# Reshaping a Nanobody's Contacts with a UspA Domain Protein

The target is a UspA domain-containing protein from Pseudomonadota, possibly one domain of a longer chain. UspA proteins belong to the universal stress protein family, which helps bacteria endure hard conditions.

Target sequence: MFNRIMTPVDLAHVDKLERALDCAADLAKHYGLPITYVGVTSSAPGALGHNPKEFSQKLQSFVDGEIDKRGIEATAHTAMANDPATEIDNALIHAIDDTGADLVVMASHLPGAVEYIWPSNGGKIAQHAKCSVMLVRP

The binder is a nanobody of 118 residues, numbered here sequentially along the chain.

Starting binder sequence: EVQLVESGGGLVQPGGSLRLSCTASGMIFNILSMGWYRQAPGNQRELAATITSRDIPLYADSVKGRFTISRDKNTVYLQMNSLKPEDTAVYYCHLRLRVSSRKSEQYWGQGTQVTVSS

The two are predicted to dock like this:
Amino acid sequence: MFNRIMTPVDLAHVDKLERALDCAADLAKHYGLPITYVGVTSSAPGALGHNPKEFSQKLQSFVDGEIDKRGIEATAHTAMANDPATEIDNALIHAIDDTGADLVVMASHLPGAVEYIWPSNGGKIAQHAKCSVMLVRP
Amino acid sequence: EVQLVESGGGLVQPGGSLRLSCTASGMIFNILSMGWYRQAPGNQRELAATITSRDIPLYADSVKGRFTISRDKNTVYLQMNSLKPEDTAVYYCHLRLRVSSRKSEQYWGQGTQVTVSS
Repeated sequence: MFNRIMTPVDLAHVDKLERALDCAADLAKHYGLPITYVGVTSSAPGALGHNPKEFSQKLQSFVDGEIDKRGIEATAHTAMANDPATEIDNALIHAIDDTGADLVVMASHLPGAVEYIWPSNGGKIAQHAKCSVMLVRP
Repeated sequence: EVQLVESGGGLVQPGGSLRLSCTASGMIFNILSMGWYRQAPGNQRELAATITSRDIPLYADSVKGRFTISRDKNTVYLQMNSLKPEDTAVYYCHLRLRVSSRKSEQYWGQGTQVTVSS
């Protein structure tokens, strides 16, 4: 039986993730599980208009809204990548271990050409030996 | 009628410890989670720690490694170690019950003051 859900989010396109967010919340309530929402941001200095503290604050505000909206228990986790556009798969795989998740519930791809291409590598995430993955199509 | 009875607050020096407890009574069914939220003066109420019906803990980052939550049926405990002045707040017991597949209800205790001061 599952113990912890991880749900990757794209803060720039949350409206396109609604079905995946619904599924994660329904499973969390059904099984009595917490959710960790994970956002990926750049660890490289000089990213225009961004810093990790600001990103983490935005992610926490999103999570607080989901807790109120859906009646779940959840936390935020900011994952760092040098270049999110090319390293998002590895950042999310690392986040699975960091959060202790054994179930990932995520959209089949995150829309947003600006920040990263994902999940054309959903199969790579699903191959993580310690984790089950639910890919939710739009 | 659901009621939450809290105990264990008080005044402690920095580095000290306190143990909070909260017992839920009344029409208790389908517990989703129990735990504590805290509210410092001038701030919004925020999560400190909660534990789900599967006994899976969830902690705010500010308390990880220092606080330990546990549950025995309808009673939840929060062991607070290495307390800091920034932990000073009113700690409210929180209970979330599953009402249906899509709905939950929240219940709150009256709050217990925790003060960490020299």

Every structure and binding outcome here is a computed prediction, not a laboratory measurement, and whether any of these designs really binds is unknown.

The site is a mix of greasy and polar surface. On the target, Asn3 and Arg4 lie near the start of the chain, Lys29 to Pro34 run from a helix end into a loop, and Gly71 to Thr75 run from a loop into a strand. Glu73 supplies negative charge, while Pro34 and Ala74 are apolar. In the starting model, the binder's CDR2 covers much of this surface: Ile56 packs against Asn3, Arg4 and Pro34, and Leu58 against Pro34, Glu73, Ala74 and Thr75. From CDR3, Arg96 forms a salt bridge with Glu73.

Each candidate below modifies the current lead, meaning the best-predicted design so far, and replaces it only if predicted to bind better.

## S33G, S53R and P57E

The first candidate changes three binder residues. Ser33, in CDR1, hydrogen-bonds to target Glu73 and packs against it. Ser53, in CDR2, only grazes Gly32. Pro57, also in CDR2, uses its backbone to hydrogen-bond to Arg4.

The triple variant is a keeper: it is predicted to bind the target far better, and becomes the current lead. Gly33 gives up nearly all contact with Glu73, but the side chain of Arg53 now hydrogen-bonds to the backbone of His30 and Tyr31. Glu57 keeps the backbone bond to Arg4. Nearby, Thr50 gains a hydrogen bond to Glu73, and Arg96 gains contacts with Ile72. Arginine's longer, polar side chain probably explains the new reach at position 53, though the three mutations cannot be credited separately.

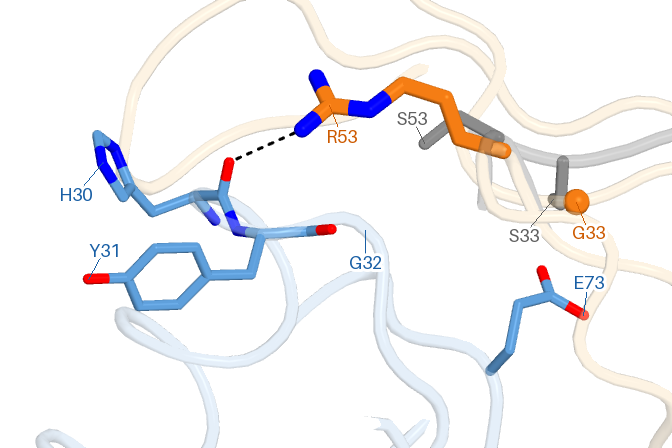
Close-up of S53R and S33G near target His30, Tyr31, Gly32 and Glu73, with old side chains gray, new ones orange and target residues blue. Dashes in these pictures mark polar contacts in a single prediction; some don't hold up in repeat predictions, and the text doesn't count them.

## T50K, R53L and R102H

Thr50, in CDR2, hydrogen-bonds to Glu73 and packs on it. Arg53 holds the backbone of His30 and Tyr31. Arg102, in CDR3, makes a backbone hydrogen bond to Lys29. This candidate replaces all three.

In summary, T50K, R53L and R102H together are a large predicted setback, and the current lead stays. The model offers no trustworthy placement for the new side chains. One likely contributor is Leu53, whose apolar side chain cannot form the hydrogen bonds that Arg53 makes.

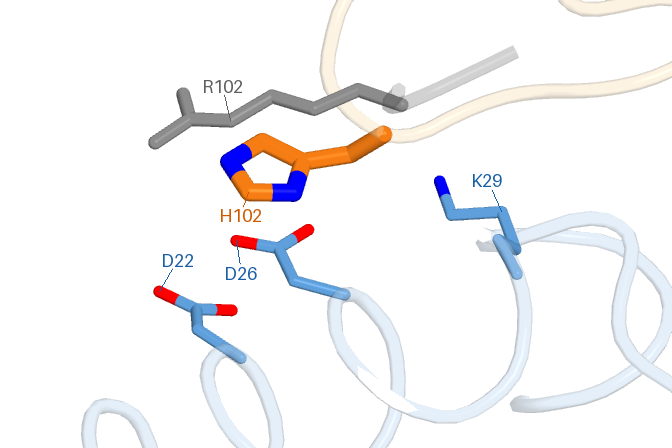
Close-up of R102H near target Asp22, Asp26 and Lys29.

## S101P and S104T

Both mutations fall in CDR3. Ser101 sits at the margin, just brushing Asp26 and Lys29. Ser104 does more: it packs on Gly71, and its side chain hydrogen-bonds to that residue's backbone.

Applied to this binder, the pair is predicted to be beneficial for binding the target, and the double mutant becomes the current lead. Pro101 has no lasting contact with the target. Thr104 keeps the bond to Gly71 and also packs on Lys29. Threonine's extra methyl group may supply that added surface, though the contribution of Pro101 remains unclear.

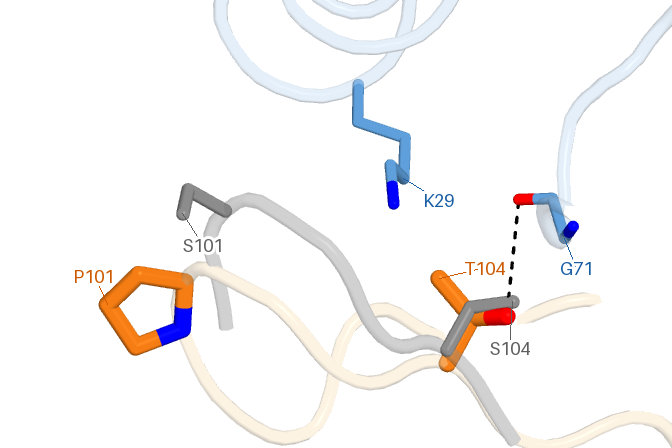
Close-up of S104T and S101P near target Lys29 and Gly71.

## I56W, L58D and T104Q

Ile56 packs on Asn3, Arg4 and Pro34, while its CDR2 neighbor Leu58 covers Pro34, Glu73, Ala74 and Thr75. Thr104 is the residue just described, on Lys29 and Gly71. Here they become tryptophan, aspartate and glutamine.

Computationally, this candidate compares very unfavorably with the current lead, which is retained. Its binding position cannot be modelled with confidence. Asp58 is a plausible culprit, since it would put negative charge on a partly apolar patch that also contains the negative Glu73.

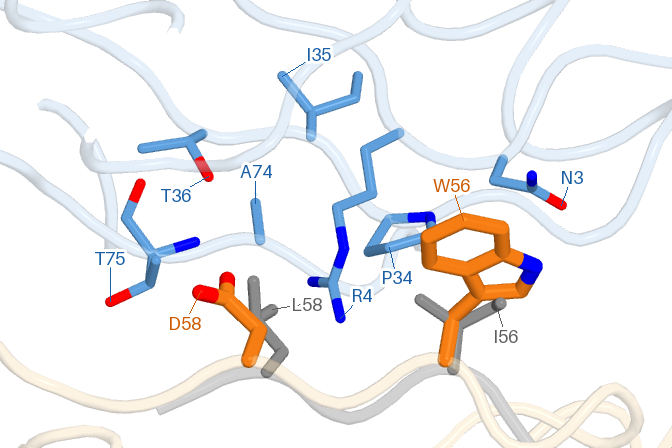
Close-up of I56W and L58D laid onto the earlier design's pose, near target residues including Arg4, Pro34, Ala74 and Thr75.

## R53L and R98Q

In the current lead's model, Arg53 packs on Gly32, and Arg98, in CDR3, uses its side chain to hydrogen-bond to the backbone of Lys29. The candidate swaps them for leucine and glutamine.

The consequence for complex formation is a predicted loss, clear but not drastic, so the lead is unchanged. Leu53 has only slight contact with Gly32, and Gln98 only slight contact with Lys29. Thr104, though unaltered, loses its bond to Gly71. Glutamine is shorter than arginine, which may be why the bond to Lys29 disappears.

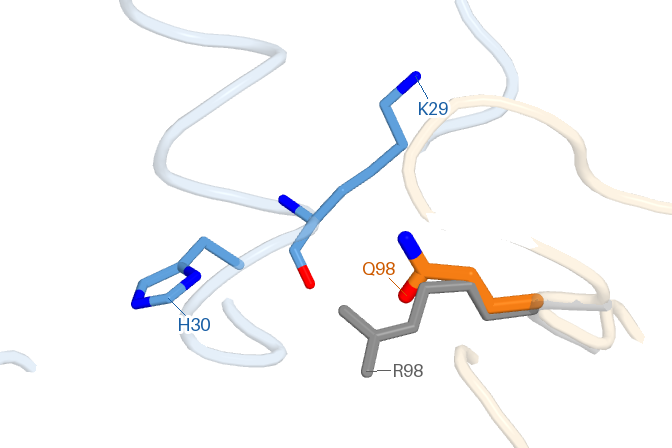
Close-up of R98Q near target Lys29 and His30.

## L32R, R54K and Y59I

Leu32, in CDR1, lies lightly against Lys29, Gly32, Gly71 and Glu73. Arg54, in CDR2, packs on Met1 and hydrogen-bonds to Asn3 and the backbone of Phe2. Tyr59, farther along CDR2, scarcely meets Thr75. All three change at once.

The triple variant is one to drop: it is predicted to bind far worse than the current lead. No reliable pose emerges. Lysine keeps arginine's positive charge but has fewer hydrogen-bonding groups, so Lys54 may not hold both Phe2 and Asn3.

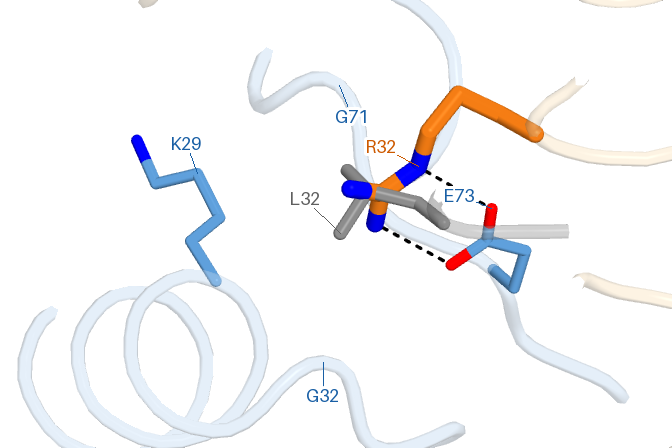
Close-up of L32R near target Lys29, Gly32, Gly71 and Glu73.

## R54N and L58F

This candidate revisits Arg54, with its contacts to Met1, Phe2 and Asn3, and Leu58, on the patch around Pro34 and Ala74. Asparagine and phenylalanine take their places.

In summary, R54N with L58F is a severe predicted setback, and the lead carries on. The model cannot settle how the variant would sit. Asparagine is polar but much shorter than arginine, so it may fall short of the same partners.

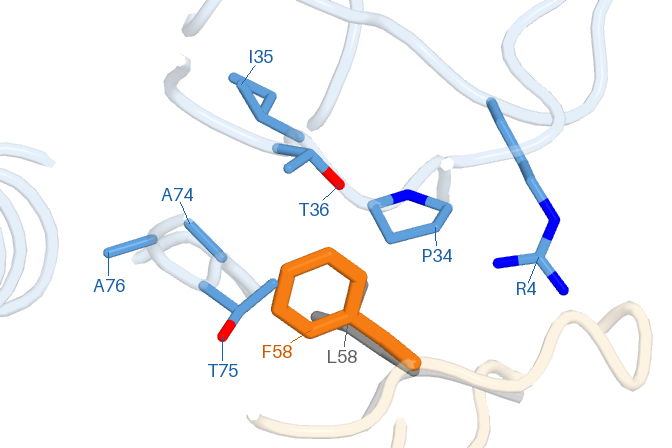
Close-up of L58F laid onto the earlier design's pose, near target residues including Pro34, Ala74 and Thr75.

## H94A and R96K

Both residues belong to CDR3. His94 lightly touches Glu73. Arg96 is far more engaged, packing on Gly71, Ile72 and Glu73, hydrogen-bonding to the backbone of Ile72 and forming the salt bridge with Glu73.

Applied to this binder, H94A and R96K are predicted to be strongly detrimental to binding, and the lead holds. The new contacts cannot be read with confidence. Since Lys96 preserves the positive charge, charge alone would not explain the drop; lysine's smaller hydrogen-bonding capacity might.

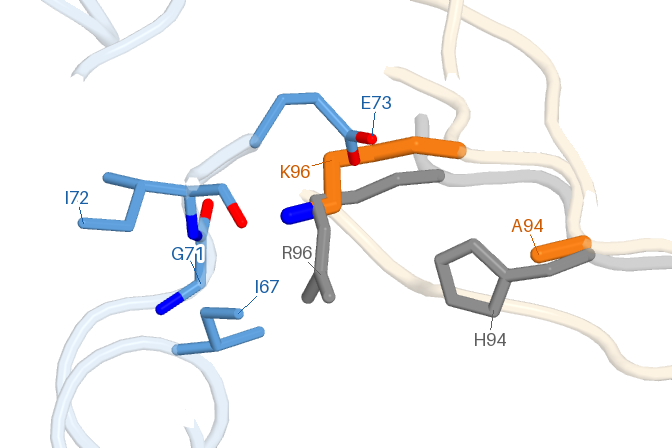
Close-up of R96K and H94A laid onto the earlier design's pose, near target Ile67, Gly71, Ile72 and Glu73.

## L32E, T104G and Q106N

Leu32 makes its light contacts around Lys29 and Glu73, Thr104 packs on Lys29 and Gly71 and bonds to the latter's backbone, and Gln106, in CDR3, has no stable target contact. They become glutamate, glycine and asparagine.

Computationally, this candidate fares far worse than the current lead, which remains in place. Its pose is too uncertain to interpret. Glycine has no side chain to replace the packing and hydrogen bond of Thr104, a likely part of the loss.

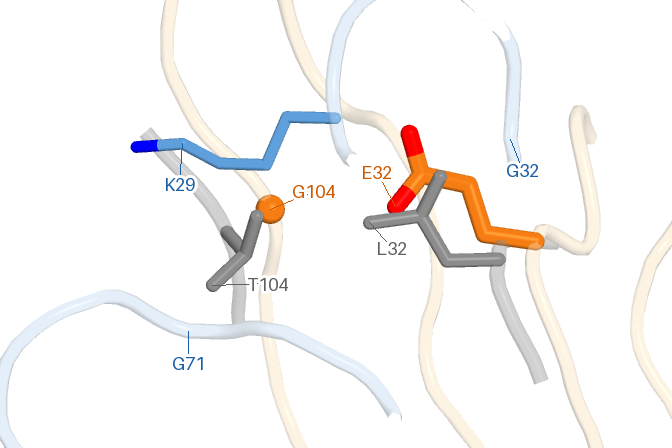
Close-up of L32E and T104G laid onto the earlier design's pose, near target Lys29, Gly32 and Gly71.

## L58E and Y59L

Two adjacent CDR2 residues change: Leu58, packed on Pro34, Glu73, Ala74 and Thr75, and Tyr59, at the fringe near Thr75.

For complex formation, the consequence is a large predicted loss, and the lead does not change. Again there is no dependable pose. Glu58 would bring negative charge beside Glu73 and apolar neighbors, a probable mismatch.

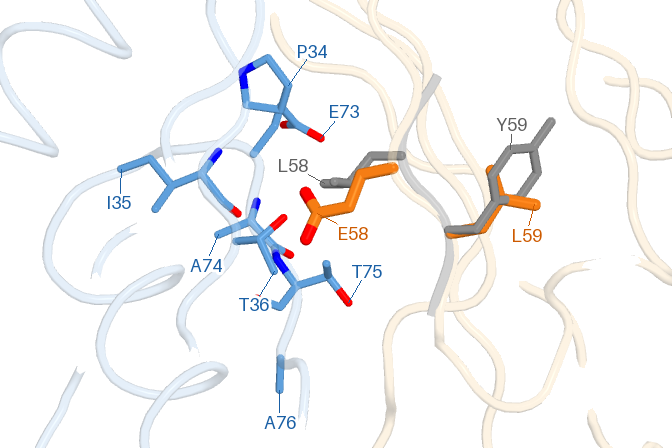
Close-up of L58E and Y59L laid onto the earlier design's pose, near target residues including Pro34, Glu73, Ala74 and Thr75.

## T52S and R54Y

Thr52, in CDR2, packs on Pro34. Arg54 retains its contacts with Met1, Phe2 and Asn3. The candidate introduces serine and tyrosine.

This double variant is dropped, being predicted to bind far worse than the lead. The modelled position is unreliable. Tyrosine is aromatic and lacks arginine's charge and multiple hydrogen-bonding groups, so it may be a poor substitute at position 54.

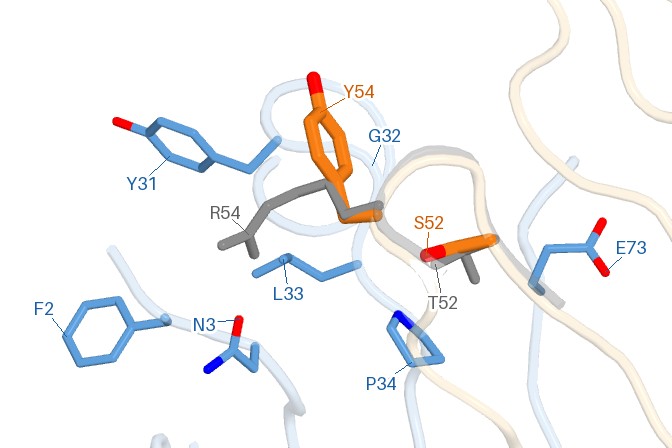
Close-up of R54Y and T52S laid onto the earlier design's pose, near target residues including Phe2, Asn3, Gly32 and Pro34.

## L32A, L58W and R96D

One mutation lands in each CDR: at Leu32, with its light contacts; at Leu58, on the Pro34 and Ala74 patch; and at Arg96, paired with Glu73.

In summary, L32A, L58W and R96D make for a heavy predicted setback, and the lead survives. The binding mode is left unresolved. Asp96 reverses the charge facing Glu73, so repulsion would be expected where there had been a salt bridge.

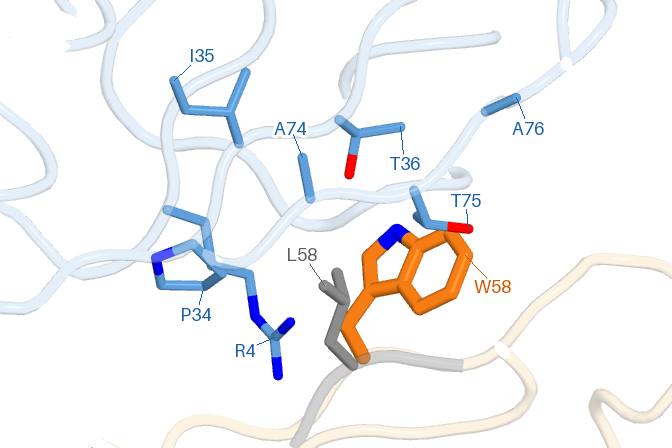
Close-up of L58W laid onto the earlier design's pose, near target residues including Arg4, Pro34, Ala74 and Thr75.

## T50K and R96T

Thr50 and Arg96 both engage Glu73, the first through a hydrogen bond and packing, the second through its salt bridge. Lysine and threonine replace them.

Applied to this binder, the pair is predicted to be highly detrimental to binding, so the lead stands. No firm contacts can be assigned. Thr96 is uncharged and cannot form the salt bridge; the new positive charge at Lys50 evidently does not make up for whatever is lost.

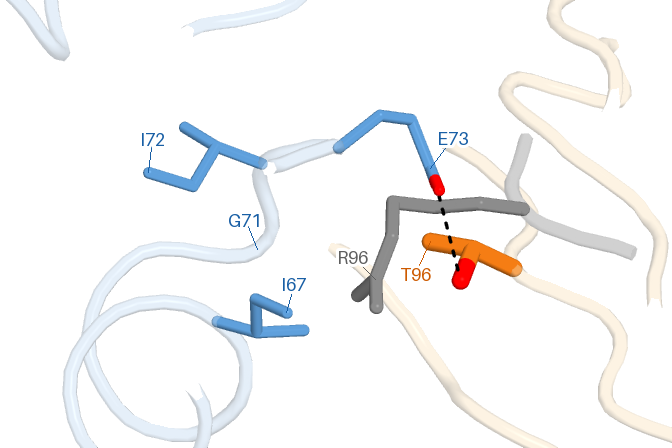
Close-up of R96T near target Ile67, Gly71, Ile72 and Glu73.

## E57D and Y59W

Glu57 bonds to Arg4 through its backbone, and Tyr59 skims Thr75. The candidate shortens the first side chain and enlarges the second.

Computationally, it compares very unfavorably with the current lead, which is kept. The pose is not trustworthy, and the earlier contacts don't explain so large a drop: aspartate keeps the charge, and Tyr59 had little contact to lose.

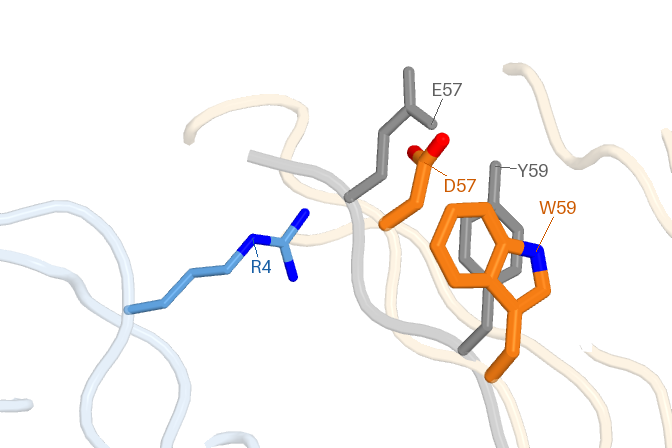
Close-up of E57D and Y59W near target Arg4.

## L32E and V99I

Leu32 rests lightly near Lys29, Gly32, Gly71 and Glu73, and Val99, in CDR3, has no lasting target contact. They become glutamate and isoleucine.

For complex formation, the consequence is a clear predicted gain, and the double mutant becomes the current lead. Glu32 still makes only light contact, and Ile99 makes none that lasts. The visible gains lie elsewhere: framework residue Gln44 hydrogen-bonds to Ser61 and Asp64, and Thr52 to the backbone of Gly32. Arg96 loses its packing on Ile72, and Thr104 its bond to Gly71. Glu32's charge may suit nearby Lys29, but Glu73 is close too, so the cause remains uncertain.

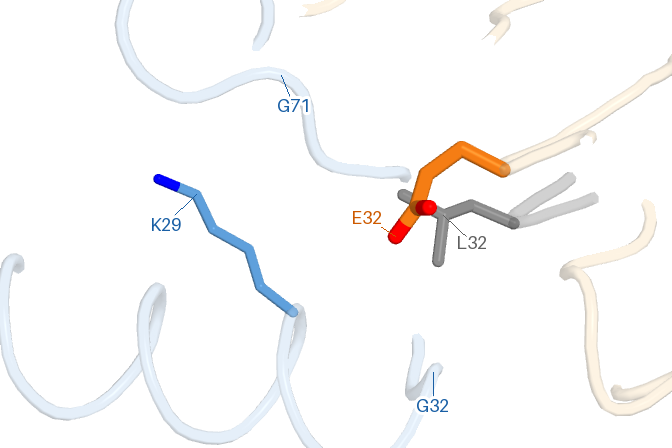
Close-up of L32E near target Lys29, Gly32 and Gly71.

## The best design

This last lead is the best of the series, predicted to bind far better than the starting binder. It carries S33G, S53R, P57E, S101P, S104T, L32E and V99I.

Final binder sequence: EVQLVESGGGLVQPGGSLRLSCTASGMIFNIEGMGWYRQAPGNQRELAATITRRDIELYADSVKGRFTISRDKNTVYLQMNSLKPEDTAVYYCHLRLRISPRKTEQYWGQGTQVTVSS

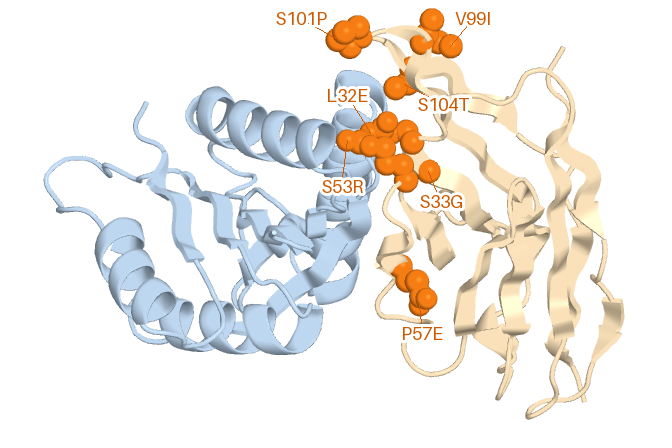
The whole final complex, with the target pale blue, the binder pale orange and the side chains that differ from the start shown as orange spheres.

## What this target wants from a binder

Every candidate combines at least two mutations, so these lessons are what the predictions favor, not proof about single residues.

Glu73 appears to want a positive partner. Arg96 fills that role, and lysine, threonine and aspartate all appear there only in candidates that fare far worse. Thr50 also serves Glu73, and both candidates with lysine there do badly.

The patch around Pro34, Ala74 and Thr75 favors an apolar side chain of moderate size. Leu58 suits it; acidic aspartate and glutamate, and bulky phenylalanine and tryptophan, all occur in failing combinations. Ile56 covers the neighboring surface by Asn3 and Arg4.

The exposed backbone of the target's loops and helix end rewards long, polar side chains. Arg54 reaches Phe2 and Asn3, and Arg53 reaches Lys29 and His30, so shortening either or making it apolar looks risky. Thr104 is favored over glutamine and glycine, though always in company.

Position 32 tolerates glutamate in one combination but not in another, so its value depends on context or on its companions. At position 57 the contact comes from the backbone, yet even the mild change to aspartate, made alongside Y59W, coincides with a large loss. The safest course is to preserve the Arg96, Leu58 and Arg54 anchors and explore the lightly touching edges, ideally one mutation at a time.